# Side-chain substitutions in a minibinder against a thermonuclease family protein

Target, a Sphingomonadaceae thermonuclease family protein, possibly a single domain: MSSCHAIDGDTLRCGEERIRLVGIDAPELPGHCRPGRMCAPGDPYAATSGLSDMVRSTMPIQRYGVDKYGRTIAALEGTQGDLSCAQLRDGNAIYKPQWDDRLHVARTCPGAMKV

Starting minibinder, 68 residues: QEFAFEEIDSEDMIKIYKYYSERGILSVKNFIELAIIFLELAGASGRVSLEKFKKSPRLQALLRRIQQ

This is the structural model for those sequences.
């Protein structure tokens, strides 16, 4: 997967494809967390910057499906390994079991899935 | 006819989470422990028999804690 840049802490755009990182939820940018929703805590700008710093020019990808917004749910390998796992380790995202297709995150980084 | 749910895979684990979390029974913390037990039993195959999974002492202990 090539030509990627971070949109926020759990989403990238790679050419015409939007990639939603499997199994995690990152803090929303201001105005993007609807009232009454359980949105991930933390600094959305730090989460976005952290993801951006780990993007490589070409990244191995595993695709799991497409969500209702047309985003590809996938795992990507960045400079620090699996991007979902790295975001969890850095405190930039929380684990979301319902989005962890084939238990990718649980299998790859069982120690990073913090409450 | 017999259903082929004698084995459990990762897809089944996600279905289990969705079903019980919607009912307020299974937290993310408890699911993490459940998933780790599953992955240890399934190993490289990614599947474990339902009989073997049910017999796991770690699973039985987790289920008792969930009921509290």
């Amino acid at each position: 997967m090539s030509s990627c840049h971070a949109i926020d802490g759990d989403t990238l755009r790679c050419g015409e494809e939007r990639i939603r990182l499997v199994g995690i939820d990152a803090p929303e940018l201001p105005g993007h967390c609807r009232p009454g929703r359980m949105c991930a805590p933390g600094d959305p700008y730090a989460a976005t910057s952290g993801l951006s710093d780990m993007v490589r020019s070409t990244m191995p990808i595993q695709r799991y499906g497409v969500d209702k917004y047309g985003r590809t749910i996938a795992a990507l390998e960045g400079t620090q390994g699996d991007l979902s796992c790295a975001q969890l380790r850095d405190g930039n995202a929380i684990y979301k079991p319902q989005w962890d297709d084939r238990l990718h995150v649980a299998r790859t980084c069982p120690g990073a899935m913090k409450v | 006819q017999e259903f082929a749910f004698e084995e459990i895979d990762s897809e089944d684990m996600i279905k289990i989470y969705k079903y019980y979390s919607e009912r307020g029974i299974l937290s993310v913390k408890n699911f993490i422990e459940l998933a780790i037990i599953f992955l240890e039993l399934a190993g490289a195959s990614g599947r474990v028999s339902l009989e073997k999974f049910k017999k796991s002492p770690r699973l039985q202990a987790l289920l008792r804690r969930i009921q509290q």

The site comprised target loop residues from Tyr95 to Leu103, the helical residues Ala106, Arg107, Pro110 and Met113, and Lys114 just beyond. The binder's first two helices lay against it, with several side chains gathered around target Leu103 and Pro97.

All structures and binding outcomes here were computed, and none came from experiment. Each trial altered the best design so far, called the parent.

## Trial 1: Ala35 to His

Binder Ala35, in helix 2, grazed target Ala106. Histidine there was predicted to destabilize the complex severely. The variant could not be placed reliably, perhaps because a polar ring was too bulky for this gap.

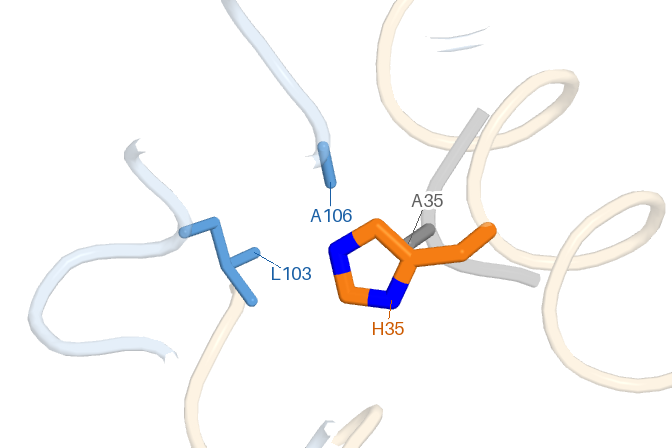
Ala35 to His near target Leu103 and Ala106, with the old side chain gray, the new one orange and target residues blue. Each close-up shows one of several predicted models, with close polar atoms joined by dashes; the text follows the consensus of the predictions, so the two can differ.

## Trial 2: Lys18 to Phe

Lys18, in helix 1, rested against target Gln98. The substitution was predicted to diminish binding, and the pose became uncertain. A rigid, nonpolar ring may have suited the glutamine less well than flexible lysine.

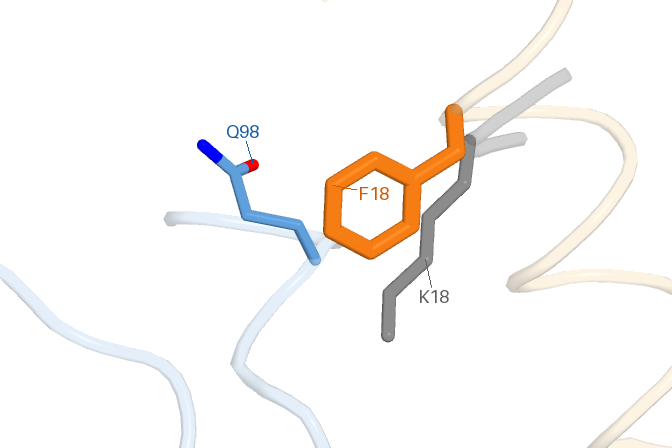
Lys18 to Phe beside target Gln98.

## Trial 3: Phe31 to Leu and Phe38 to Tyr

Both helix 2 phenylalanines touched target Leu103, and Phe31 also reached Pro97. The variant underperformed badly in silico, with no dependable pose. Losing one ring or adding a hydroxyl to the other could have disturbed this nonpolar contact.

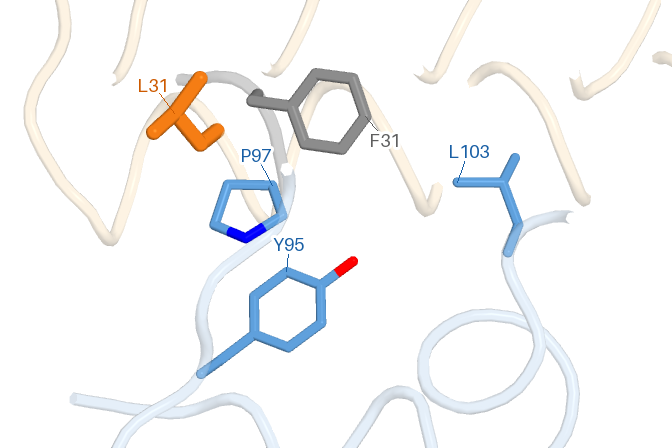
Phe31 to Leu near target Tyr95, Pro97 and Leu103.

## Trial 4: Glu11 to Asp

Glu11, in helix 1, had no lasting contact with the target. Shortening it was predicted to boost binding, and the variant became the parent. Asp11 formed a salt bridge with target Arg102, probably because the shorter chain positioned its carboxylate better.

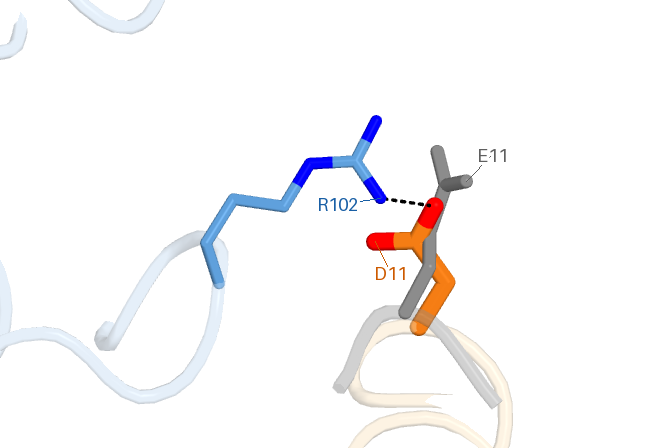
Glu11 to Asp beside target Arg102.

## Trial 5: Ser10 to Trp and Asp11 to Glu

In helix 1, Ser10 lay against target Arg102 and Leu103, while Asp11 paired with Arg102. The predicted effect was very harmful, and no trustworthy pose emerged. Reverting residue 11 undid the previous gain, and the large indole may also have crowded the target loop.

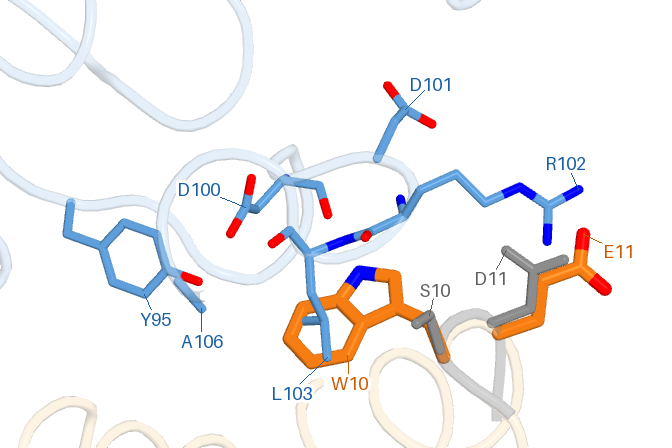
Ser10 to Trp and Asp11 to Glu, overlaid on the parent's pose near target Arg102 and Leu103.

## Trial 6: Met13 to Phe and Phe38 to Met

Met13 in helix 1 and Phe38 in helix 2 both contacted target Leu103. Exchanging them was predicted to diminish binding sharply and left the pose unresolved. The composition was unchanged, suggesting that shape at each position mattered.

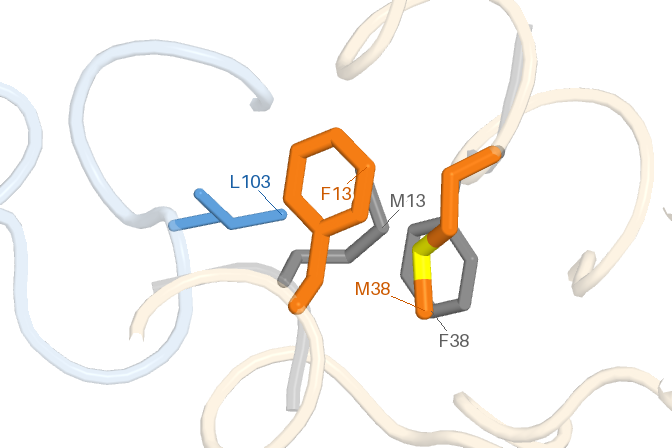
Met13 to Phe and Phe38 to Met around target Leu103.

## Trial 7: Tyr17 to Trp and Phe31 to Ile

Tyr17, in helix 1, covered target Pro97 and Gln98, while Phe31 met Pro97 and Leu103. Together the substitutions were predicted to destabilize the complex greatly. No reliable pose remained, possibly because both rings against the proline had been replaced.

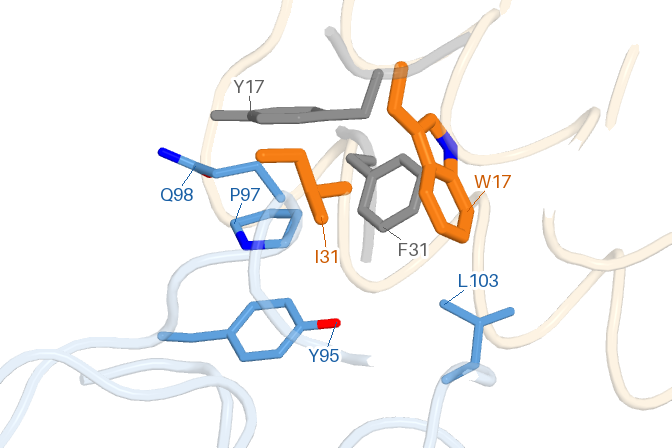
Tyr17 to Trp and Phe31 to Ile, overlaid on the parent's pose near target Pro97, Gln98 and Leu103.

## Trial 8: Ser10 to Lys and Phe31 to Ala

Ser10 adjoined target Arg102 and Leu103, and Phe31 spanned Pro97 and Leu103. This variant fell far below the parent in silico and lacked a credible pose. Lysine may have been repelled by the arginine, or alanine may have left a cavity.

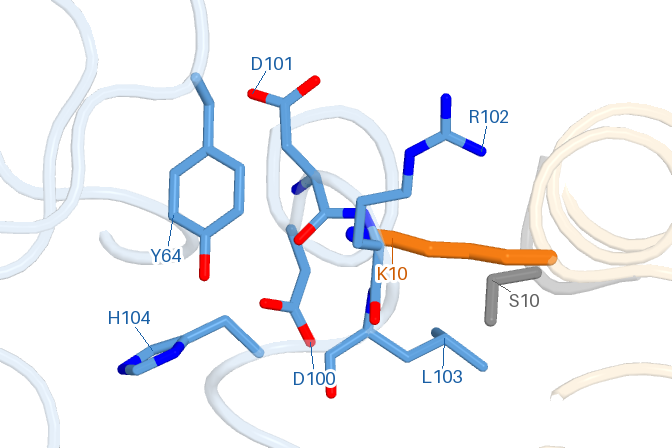
Ser10 to Lys, overlaid on the parent's pose near target Asp100, Asp101, Arg102 and Leu103.

## Trial 9: Phe31 to Ile

Here only the ring against target Pro97 and Leu103 was replaced. That was predicted to be very harmful, and the pose was indeterminate. Isoleucine presumably could not reproduce the broad, flat contact, which alone could account for trial 7.

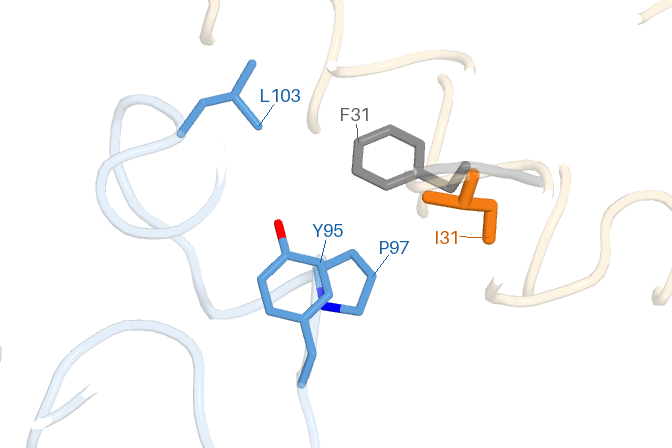
Phe31 to Ile, overlaid on the parent's pose near target Tyr95, Pro97 and Leu103.

## Trial 10: Met13 to Leu and Phe38 to Leu

Met13 and Phe38 flanked target Leu103. With leucine at both positions, the design underperformed by a wide margin in silico and could not be positioned with confidence. As in trial 6, hydrophobicity alone seemed insufficient, although neither position was isolated.

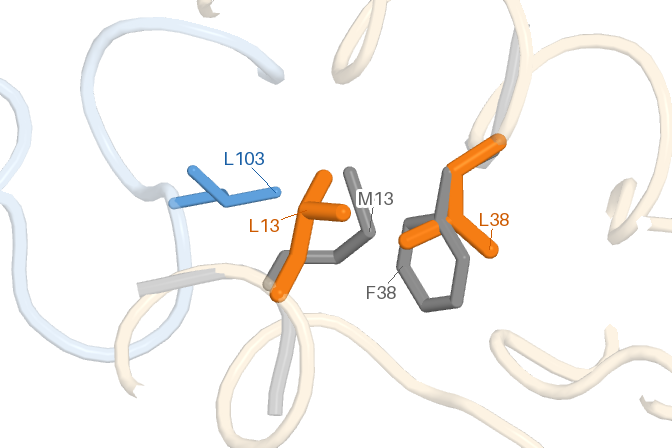
Met13 to Leu and Phe38 to Leu around target Leu103.

## Trial 11: Ile32 to Lys

Ile32, in helix 2, touched target Tyr95 and Met113. Lysine was predicted to diminish binding. It kept both contacts and added a hydrogen bond to the Met113 backbone, which may not have repaid the cost of placing a charge against a largely nonpolar patch.

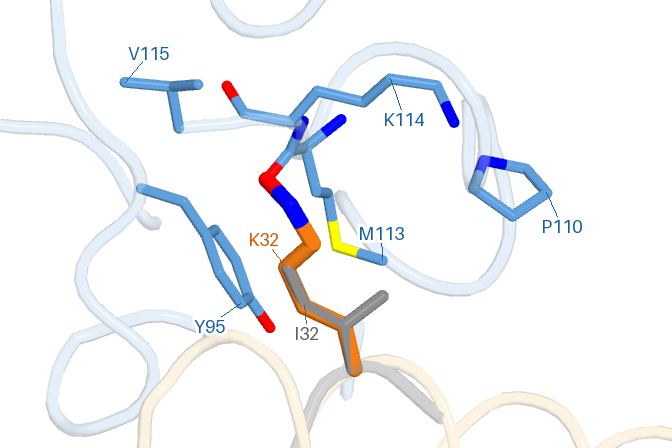
Ile32 to Lys near target Tyr95, Met113 and Lys114.

## Trial 12: Glu2 to Pro

Glu2, in the binder's N-terminal loop, made no steady contact with the target. Proline was predicted to be helpful and was carried forward. It made no lasting contact either, so the interface did not explain the gain.

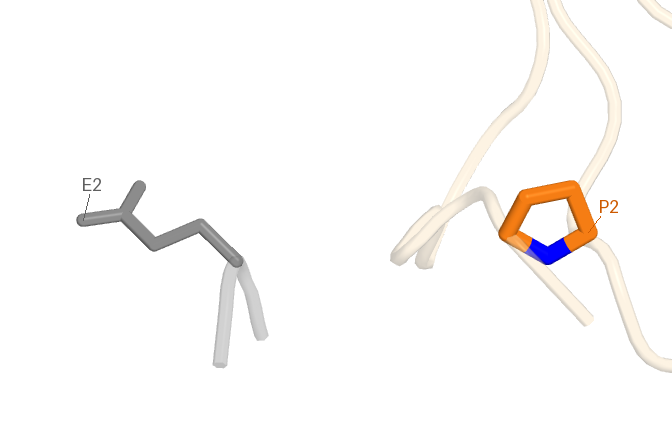
Glu2 to Pro, with the parent overlaid on the new pose and no target residue close enough to show.

## Trial 13: Ala35 to Leu and Ile36 to Tyr

In this parent, Ala35 contacted target Leu103, and its helix 2 neighbor Ile36 met Pro110. The pair was predicted to destabilize the complex markedly.

Leu35 reached target Tyr95, Leu103 and Met113, while Tyr36 touched Pro110 and Met113 and hydrogen-bonded to the Pro110 backbone. However, the binder shifted: its Phe31 and Leu39 lost target Leu103, and its Ile14 lost Gln98. The added bulk apparently won local contacts at the expense of central ones.

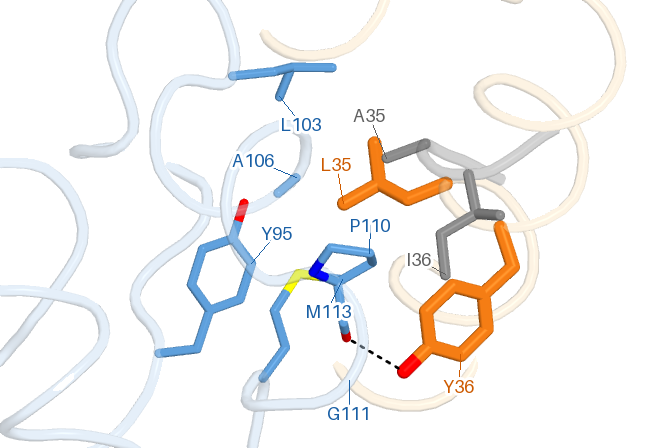
Ala35 to Leu and Ile36 to Tyr near target Tyr95, Leu103, Pro110 and Met113.

## Trial 14: Ile14 to Glu and Lys18 to Arg

Both helix 1 residues touched target Gln98, and Ile14 also met Leu103. A steep loss of binding was predicted, with no settled pose. A carboxylate beside the leucine was a plausible cause, but the arginine could also have contributed.

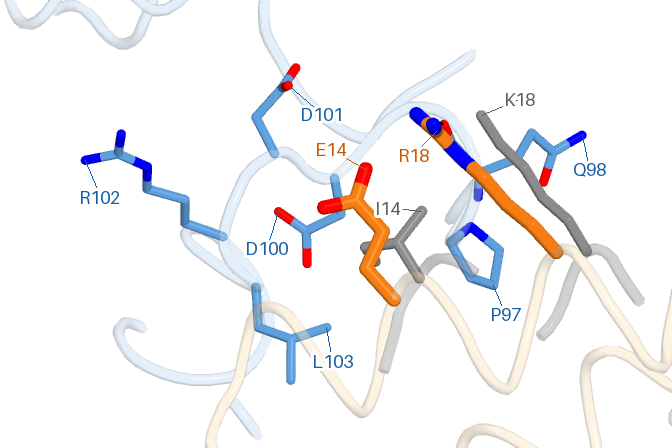
Ile14 to Glu and Lys18 to Arg near target Gln98, Asp100 and Leu103.

## Trial 15: Asp11 to Ser

Asp11 only brushed target Arg102 in this parent's model. Serine was predicted to be very harmful. It held no steady contact, while binder Leu39 lost target Leu103 and binder Phe31 gained Tyr95. These small changes hardly explained the drop, though attraction between aspartate and arginine may have mattered even without close contact.

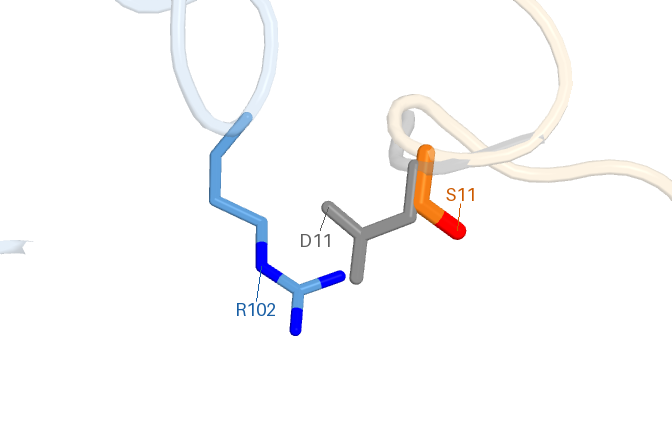
Asp11 to Ser beside target Arg102.

## Trial 16: Ser10 to Ala and Glu22 to Lys

Ser10 sat against target Arg102 and Leu103, whereas Glu22, later in helix 1, had no persistent target contact. The variant outperformed the parent in silico and replaced it.

Ala10 kept both contacts, Lys22 made none, and binder Leu39 lost target Leu103. Alanine favors helices and may have suited the leucine better, but its effect could not be separated from the charge reversal.

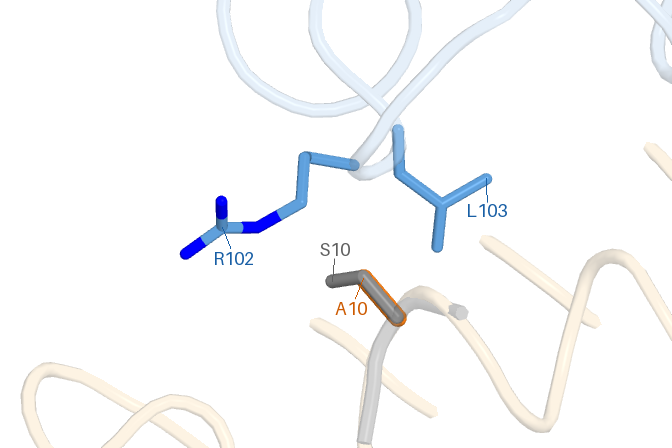
Ser10 to Ala beside target Arg102 and Leu103.

## Trial 17: Phe31 to Leu

Phe31 still bridged target Pro97 and Leu103. Leucine alone was predicted to diminish binding drastically, leaving the placement uncertain. With isoleucine also unable to substitute, the aromatic ring's size and shape appeared important.

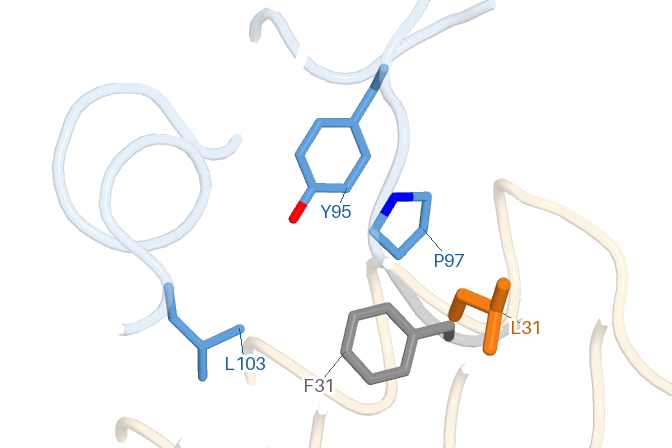
Phe31 to Leu near target Tyr95, Pro97 and Leu103.

## Trial 18: Asp11 to Ser and Ala35 to Asp

Asp11 lay against target Arg102, while Ala35 had no consistent contact in this parent. The combination underperformed heavily in silico and gave no reliable pose. Ser11 alone had been costly in trial 15, so any further penalty from a charge near target Leu103 remained unproven.

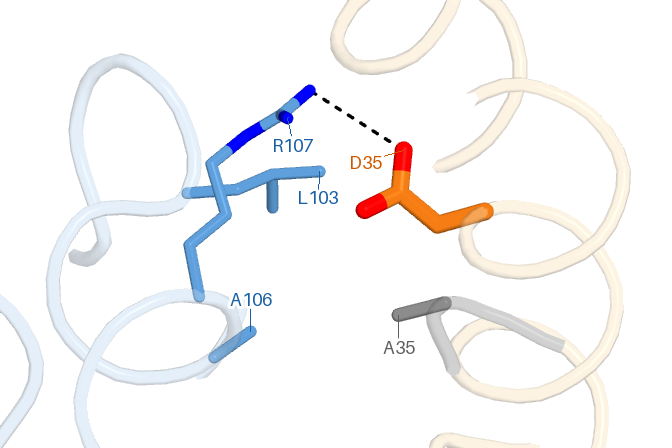
Ala35 to Asp near target Leu103, Ala106 and Arg107.

## Trial 19: Ala10 to Leu and Ile14 to Val

Ala10 touched target Arg102 and Leu103, and Ile14, one turn along, touched Gln98 and Leu103. The pair was predicted to stabilize the complex and was retained.

Leu10 kept both contacts and extended to target Arg107. Val14 kept only Gln98, and binder Ile36 lost target Pro110. Leucine may have covered the nonpolar stems of the arginines while the smaller valine made room, but neither was tested alone.

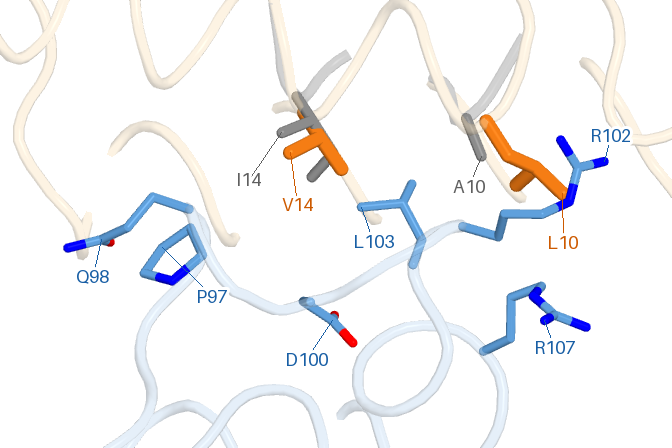
Ala10 to Leu and Ile14 to Val near target Gln98, Arg102, Leu103 and Arg107.

## The final design and the target's preferences

The best design came from trial 19: QPFAFEEIDLDDMVKIYKYYSKRGILSVKNFIELAIIFLELAGASGRVSLEKFKKSPRLQALLRRIQQ

It carried Pro2, Leu10, Asp11, Val14 and Lys22. It far outperformed the starting design in silico, and its interface was predicted with confidence.

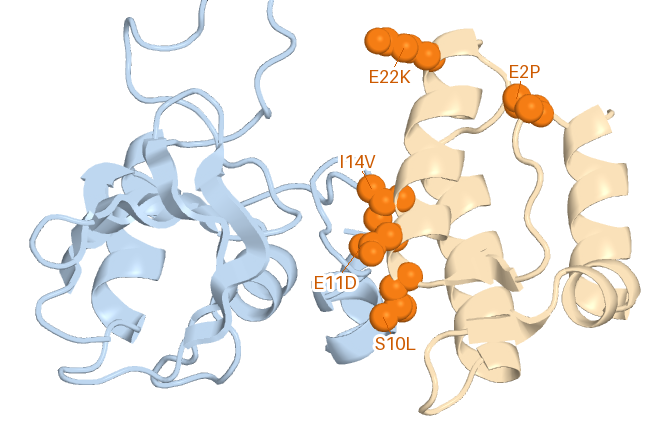
The final complex, with the target pale blue, the binder pale orange and side chains that differ from the start as orange spheres.

The predictions favored a closely fitted nonpolar surround for target Leu103, supplied by binder Leu10, Met13, Phe31, Phe38 and Leu39. Phenylalanine at 31, which also met target Tyr95 and Pro97, had the firmest support. Met13 and Phe38 were supported only by paired substitutions. Binder Tyr17 and Val28 completed the cover over target Pro97.

At the edges, the models favored aspartate over glutamate or serine at binder position 11, opposite target Arg102. They preferred lysine to phenylalanine at 18, which joined Val14 against target Gln98, and isoleucine to lysine at 32, against target Tyr95 and Met113.

The predictions argued against replacing the Phe31 ring with an aliphatic side chain, enlarging Ala35 and, less certainly, putting charge close to target Leu103. Extra contacts or hydrogen bonds brought no predicted benefit when they came with a shifted pose or a charge on a nonpolar patch.